# Substitutions in a minibinder against an Actinomycetota pyridoxamine 5'-phosphate oxidase domain protein

A tryptophan on a target loop marked the binding site, which also included basic side chains and a hydrophobic helix. The target was a pyridoxamine 5'-phosphate oxidase N-terminal domain-containing protein from Actinomycetota, and its partner was a helical minibinder of 71 residues. All structures and changes in binding were computational predictions, not experimental observations.

Target sequence: MTTLDALGRSRYVSLTTYRKDGTAVATPVWHAVADGELVVWTRSDAWKVKRIRNNGKVVVTACDVRGRIAQGAPSAEGTARLVEEATALDRIRKLLSRKYTWQFWLVSWPARVVRRGKQPHTGIVVTF

Starting binder sequence: SEEEREIAELLRWFEEKDQEVFVAVDAVLAEYDPNSPEAVALFHVLFAREGVSPEDQDAMIAEIQRRFAAQ

Here is the predicted structure of the unmutated complex.
Amino acid sequence: MTTLDALGRSRYVSLTTYRKDGTAVATPVWHAVADGELVVWTRSDAWKVKRIRNNGKVVVTACDVRGRIAQGAPSAEGTARLVEEATALDRIRKLLSRKYTWQFWLVSWPARVVRRGKQPHTGIVVTF
Amino acid sequence: SEEEREIAELLRWFEEKDQEVFVAVDAVLAEYDPNSPEAVALFHVLFAREGVSPEDQDAMIAEIQRRFAAQ
């Protein structure tokens, strides 16, 4: 079993991104692995999006929902790119909806319920 | 109390703007019954920080409780 396969089997991964000064920032995220890539769905105004826009280097490590990492957890370095094109975003949403099932409706809840007005999302695609 | 401290720590963990609110809800469901007063209080705080109106907070919490019960 490859490291990428092990990451895909984990329900959550800690996604490490970097500030301009090199400081690592890790947060747990919903993710899916498909076609040799790892995909993430996040708010466009998230700090991790800003960090990736400046520096695409990332580390992905299996974790629990709180971001706690067990000894020996699978981990891989990768390169992240941002995607905002509608077809690419739709693919990412579909992959996540299959994995997170009923919980994913929280992300799809109408904008008037979660936020007044739009809260656009950005896809993160990690290659290894 | 210890329980109050644990709730405050969970809220501090999710106060960072880098955390998705939906991942925070997932974390609450992993540790609390969604019908418990603790979970309801945490959901209200999380949704209020996202700008959800009190009426919509109640609706979202009821929907979470309904979906959790249905699985």

Each design was built on and compared with the baseline, the best sequence up to that point. Residues belong to the binder unless identified as the target's.

(1) For D18S/F22I, the model expected binding to fall. Loop residue D18 had formed salt bridges with target K48 and R51, while F22 in helix 2 had rested against target W30, L106 and V107. The variant could not be placed reliably on the target, and the effects of its two substitutions could not be separated.

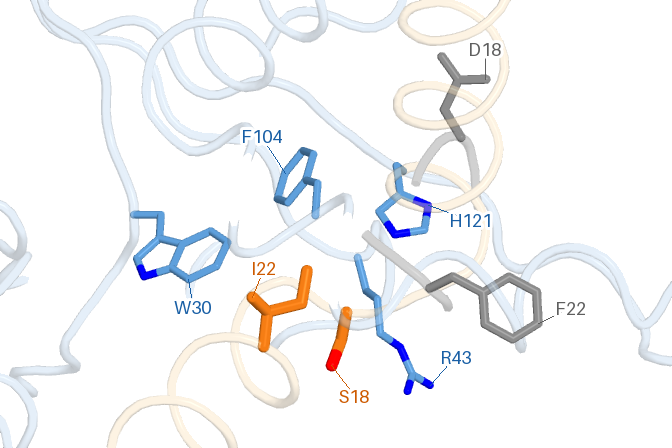
D18S/F22I near target W30, R43, F104 and H121, with the previous binder overlaid on the new placement, old side chains in gray, new ones in orange and target residues in blue. Here and below, any dashes link polar atoms that lie close in one sampled model; the text goes by what most predictions agree on, which may be fewer bonds.

(2) Versus the baseline, D18T was predicted to be the weaker binder. Besides its salt bridges, aspartate had hydrogen-bonded to the backbone of target W47 and K48. The new binding geometry was uncertain, but a neutral, branched threonine was plausibly a poor replacement for a carboxylate at this basic patch.

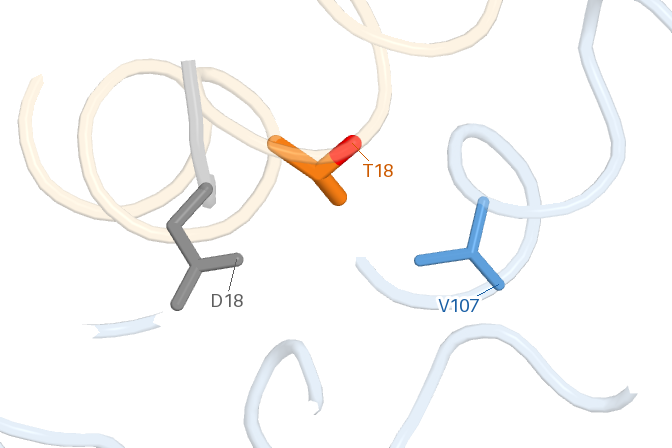
D18T near target V107, with the previous binder overlaid on the new placement.

(3) Where D26E/V52W was made, computed affinity was roughly preserved. In helix 2, E26 kept aspartate's hydrogen bonds to target Y12 and W30 and also reached target R11 and Q103. Loop residue W52 lost valine's packing against target V113 and V114. A gain may have offset a loss, and neither substitution was kept.

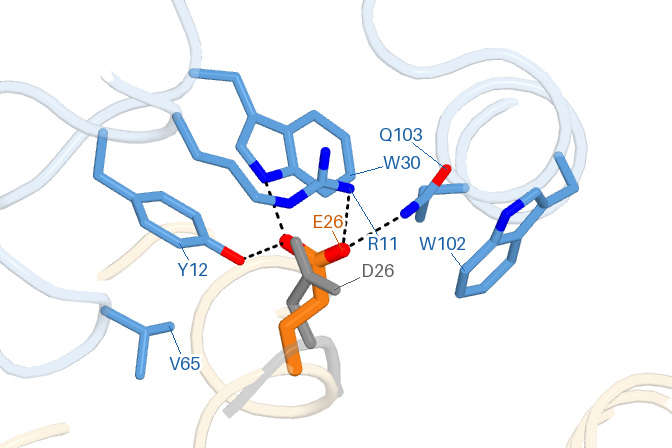
D26E among target R11, Y12, W30 and Q103.

(4) Against the baseline, D18Q lost on predicted affinity. The modelled complex was too uncertain for contacts to be assigned. Glutamine can form hydrogen bonds but not salt bridges, which again suggested that negative charge mattered at this position.

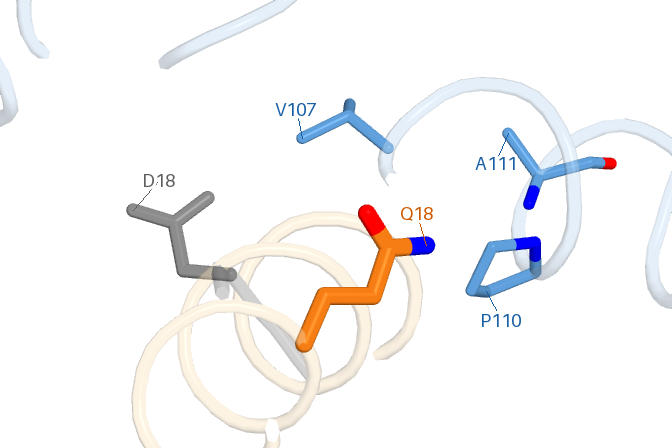
D18Q near target V107, P110 and A111, with the previous binder overlaid on the new placement.

(5) For V52W/Q71F, the prediction was weakened binding. V52 had lain against target V113 and V114, and the terminal Q71 had hydrogen-bonded to target W102. A phenylalanine side chain cannot replace that bond, but without a dependable structure the cause remained unresolved.

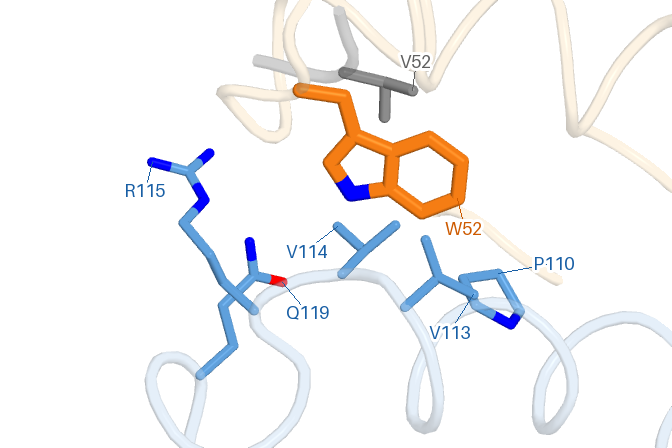
V52W near target P110, V113, V114, R115 and Q119.

(6) Once F22G was introduced, the binder was predicted to bind far more tightly. Glycine only grazed target W30 and V107, where the ring had packed. Nearby, V21 gained contact with target V107, and E20 traded contacts at target T42 and R43 for packing against target V29 and a salt bridge to target K48. Removing the ring may have relieved crowding and let its neighbours settle. This design became the baseline.

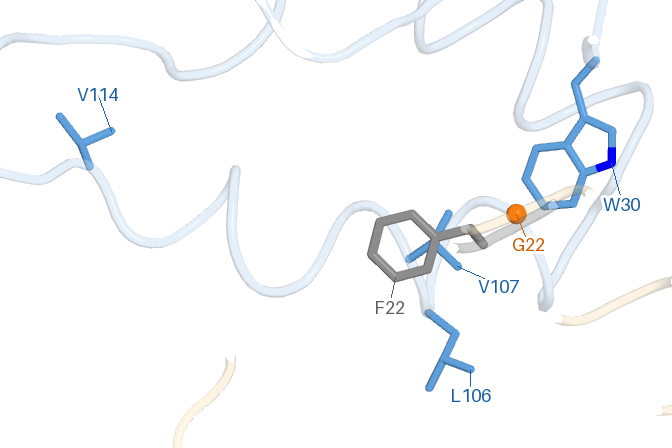
F22G beside target W30, L106, V107 and V114.

(7) For Q19I, the model expected binding to rise sharply. Glutamine in this loop had only brushed target T27 and P28, whereas isoleucine packed against the proline, whose nonpolar ring probably suited it better. K17 also gained hydrogen bonds to target A26 and T27 on the same strand, and the packing of D18 shifted to target A46. Q19I was carried forward.

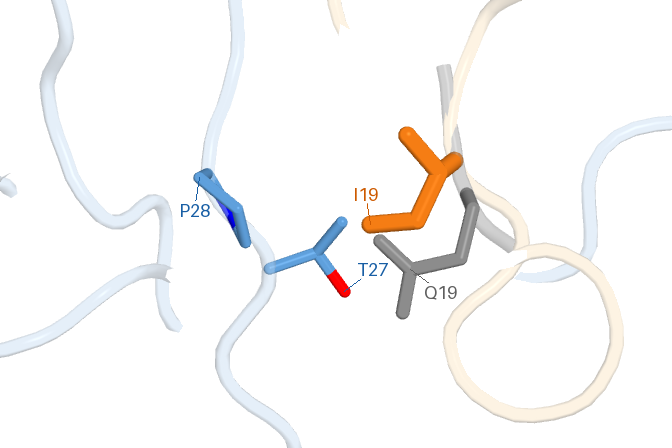
Q19I beside target T27 and P28.

(8) Versus the baseline, G22F/P54E was modelled as the weaker binder. The restored ring contacted target W30, W41 and V107, but V21 lost target V107 and K17 lost its hydrogen bond to target A26. Position 54 in helix 4 made no lasting contact in either form, so phenylalanine was the likelier cause, although this pair did not isolate it.

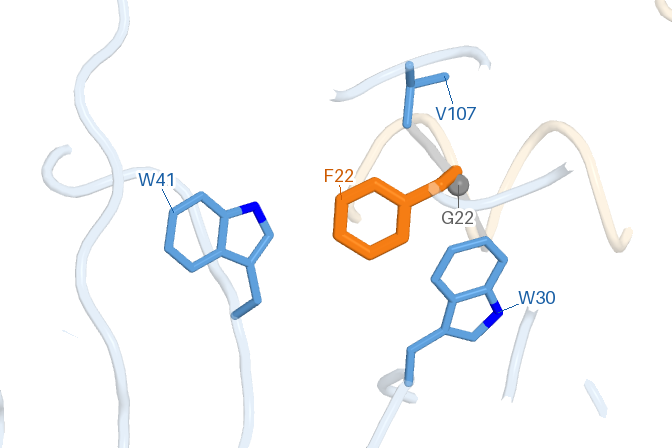
G22F beside target W30, W41 and V107.

(9) Where W13F was made, predicted affinity was essentially preserved. The smaller ring in helix 1 stayed against target R66 but no longer reached target P28, while D18 gained packing against target W47 and A27 against target V65. Either aromatic residue appeared adequate, and W13 was retained.

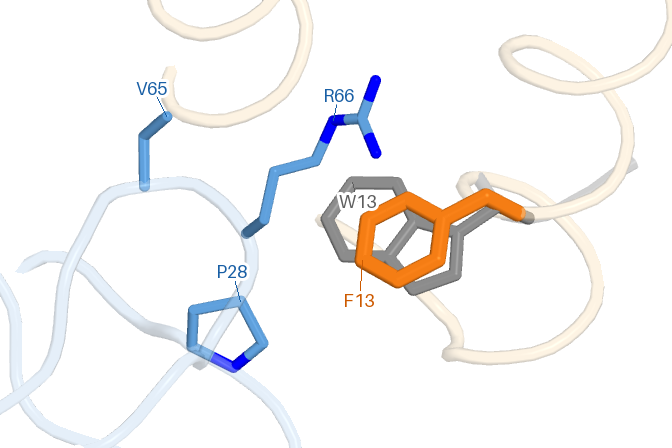
W13F near target P28, V65 and R66.

(10) Against the baseline, K17R/R67D lost heavily on computed affinity. K17 in helix 1 had hydrogen-bonded to target A26 and T27, and R67 in helix 4 had leaned on target W102. No trustworthy arrangement emerged for the variant. A short, negative aspartate would be expected to suit an indole ring less well than arginine, but K17R may also have contributed.

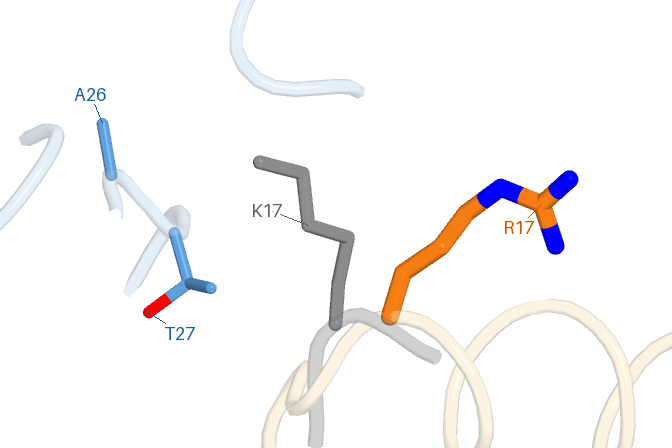
K17R beside target A26 and T27.

(11) For A27V/F68K, the prediction was improved binding. In helix 2, valine packed against target V65 and R66, which alanine had scarcely reached, and E31 regained a salt bridge to target R66. K68 skimmed target W102, whereas F68 had no persistent contact in the baseline. Better hydrophobic filling at position 27 was plausible, though it was not tested alone. Both substitutions entered the baseline.

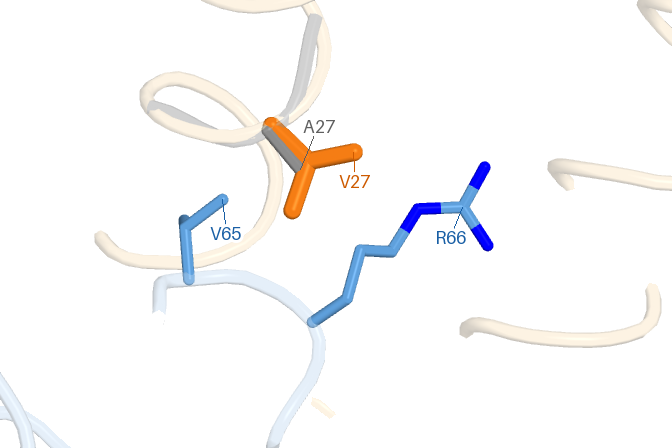
A27V beside target V65 and R66.

(12) Once K17I was introduced, the binder was expected to bind much as before. Isoleucine kept the main-chain hydrogen bond to target T27, lost the bond to target A26, and packed against target T27 and P28. This packing may have balanced further losses, as I19 left target P28 and D18 gave up its salt bridge to target K48. K17 was retained.

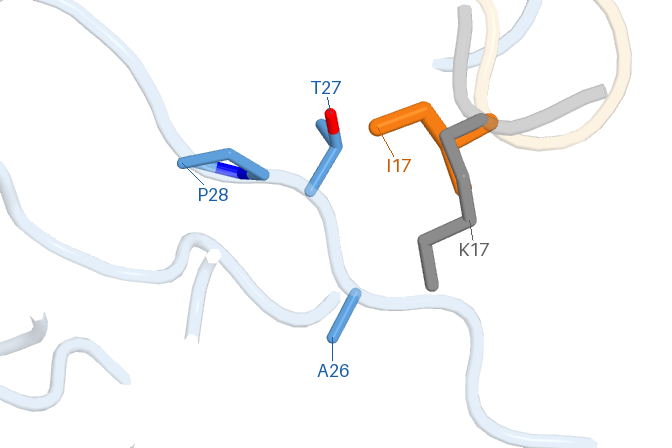
K17I beside target A26, T27 and P28.

(13) For S53Q, the model expected binding to hold. Neither serine nor glutamine engaged the target consistently from this loop position, which probably explained the indifference to side-chain length. The baseline was unchanged.

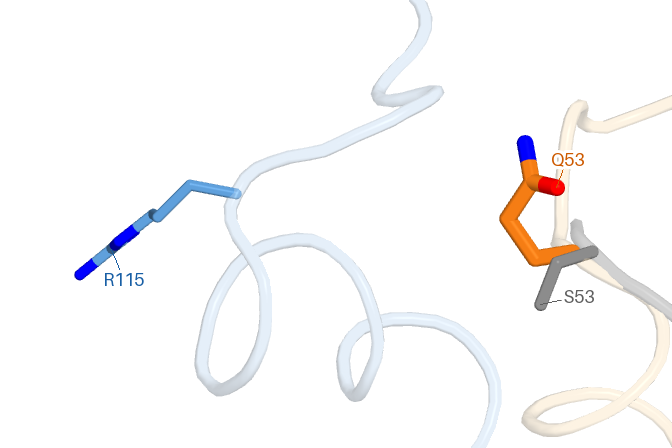
S53Q near target R115.

(14) Versus the baseline, G22F was predicted to be the weaker binder. Phenylalanine again met target W30, W41 and V107, and V21 again lost target V107. The ring was therefore unfavorable without P54E. Despite making contacts of its own, it probably hindered the fit of the surrounding segment.

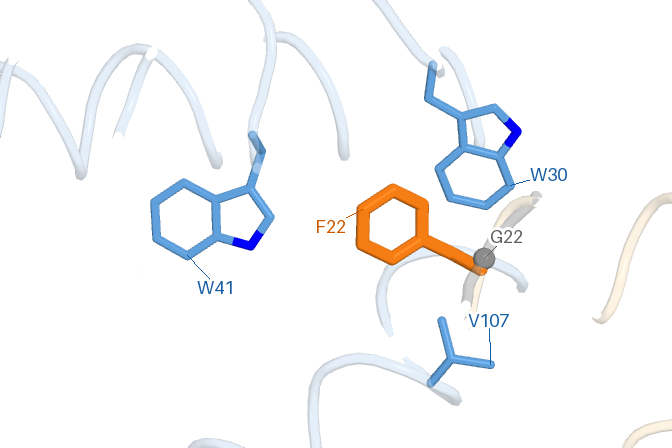
G22F among target W30, W41 and V107.

(15) Where E20D/E50Q was made, modelled affinity was about the same. The shorter D20 kept a hydrogen bond to target T42 and a salt bridge to target K48, but lost the contacts with target R43 that E20 made in this baseline. In helix 3, Q50 gave up the salt bridge to that arginine. Engaging target R43 thus seemed dispensable, though the pair was not kept.

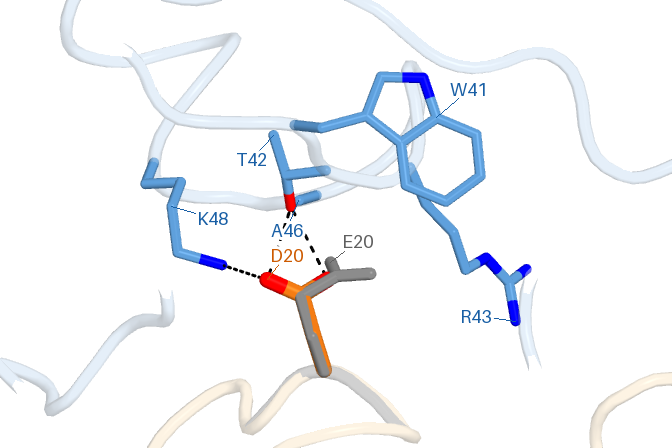
E20D among target W41, T42, R43, A46 and K48.

(16) Against the baseline, W13F tied on predicted affinity, as it had in design 9. Both rings rested on target R66, suggesting that a flat aromatic face was sufficient. M60 lost contact with target P110 at no evident cost, and W13 stayed.

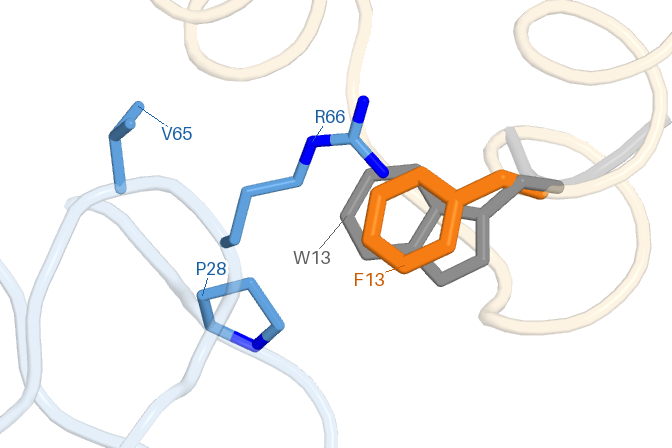
W13F beside target P28, V65 and R66.

(17) For E55R, the prediction was essentially unchanged binding. This helix 4 position had no stable target partner before or after, which probably allowed it to tolerate a reversal of charge. The substitution was not carried forward.

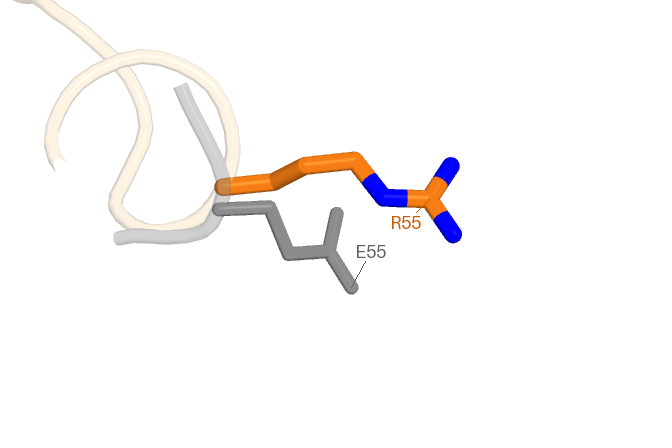
E55R, with no target residue near enough to be shown.

(18) Once V23M was introduced, the binder was predicted to bind about as before. Valine in helix 2 had contacted target V29 and W30. The longer methionine left the tryptophan and spread across target Y12, P28, V29 and V65. The broader contact brought no clear benefit, and V23 was retained.

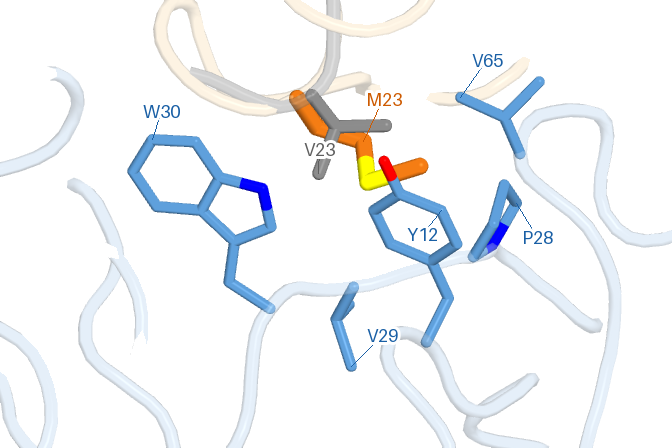
V23M among target Y12, P28, V29, W30 and V65.

(19) For D18E, the model expected binding to hold. Glutamate lost aspartate's hydrogen bonds to target W47 and K48, but still packed against that tryptophan and moved the salt bridge from target K48 to target R51. Charge therefore seemed more important than exact geometry, although the neutral replacements had been tested on an earlier baseline. D18 was retained.

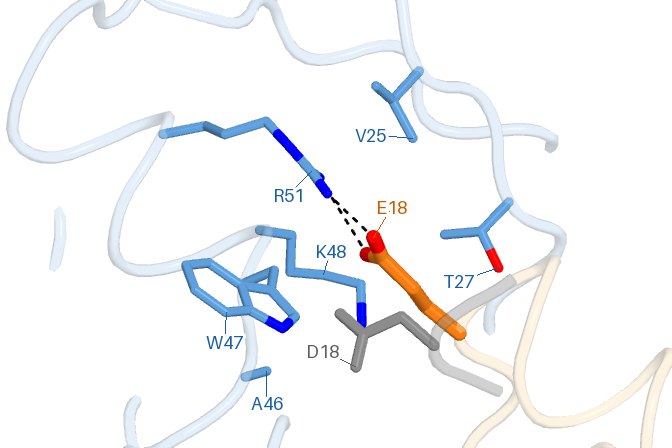
D18E near target A46, W47, K48 and R51.

The best sequence overall was design 11. It carried Q19I/F22G/A27V/F68K and was predicted to bind far more strongly than the starting binder.

Final binder sequence: SEEEREIAELLRWFEEKDIEVGVAVDVVLAEYDPNSPEAVALFHVLFAREGVSPEDQDAMIAEIQRRKAAQ

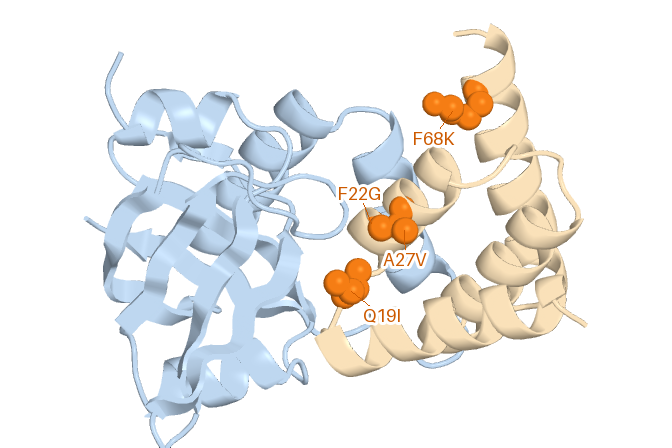
The final complex, with the target in pale blue, the binder in pale orange and the Q19I/F22G/A27V/F68K side chains as orange spheres.

The predictions favored an interface centred on binder positions 17 to 27. The clearest preferences were for glycine at 22, opposite target W30 and V107, and hydrophobic isoleucine at 19, against target P28. Position 18 favored an acid of either length near target K48 and R51, and either acid at 20 reached target T42 and K48. Valine at 27, against target V65 and R66, was favored in combination with lysine at 68.

Around these positions, an aromatic ring at 13 and the acid at 31 engaged target R66, while D26 formed polar contacts with target R11, Y12, W30 and Q103. V21, M60, E63, I64 and R67 covered the target's hydrophobic helix, although their individual contributions were not isolated. Positions 53 and 55 tolerated the changes tried, and a longer side chain at 23 offered no clear gain. The predictions argued against neutral replacements at 18, phenylalanine at 22, and the pairs K17R/R67D and V52W/Q71F.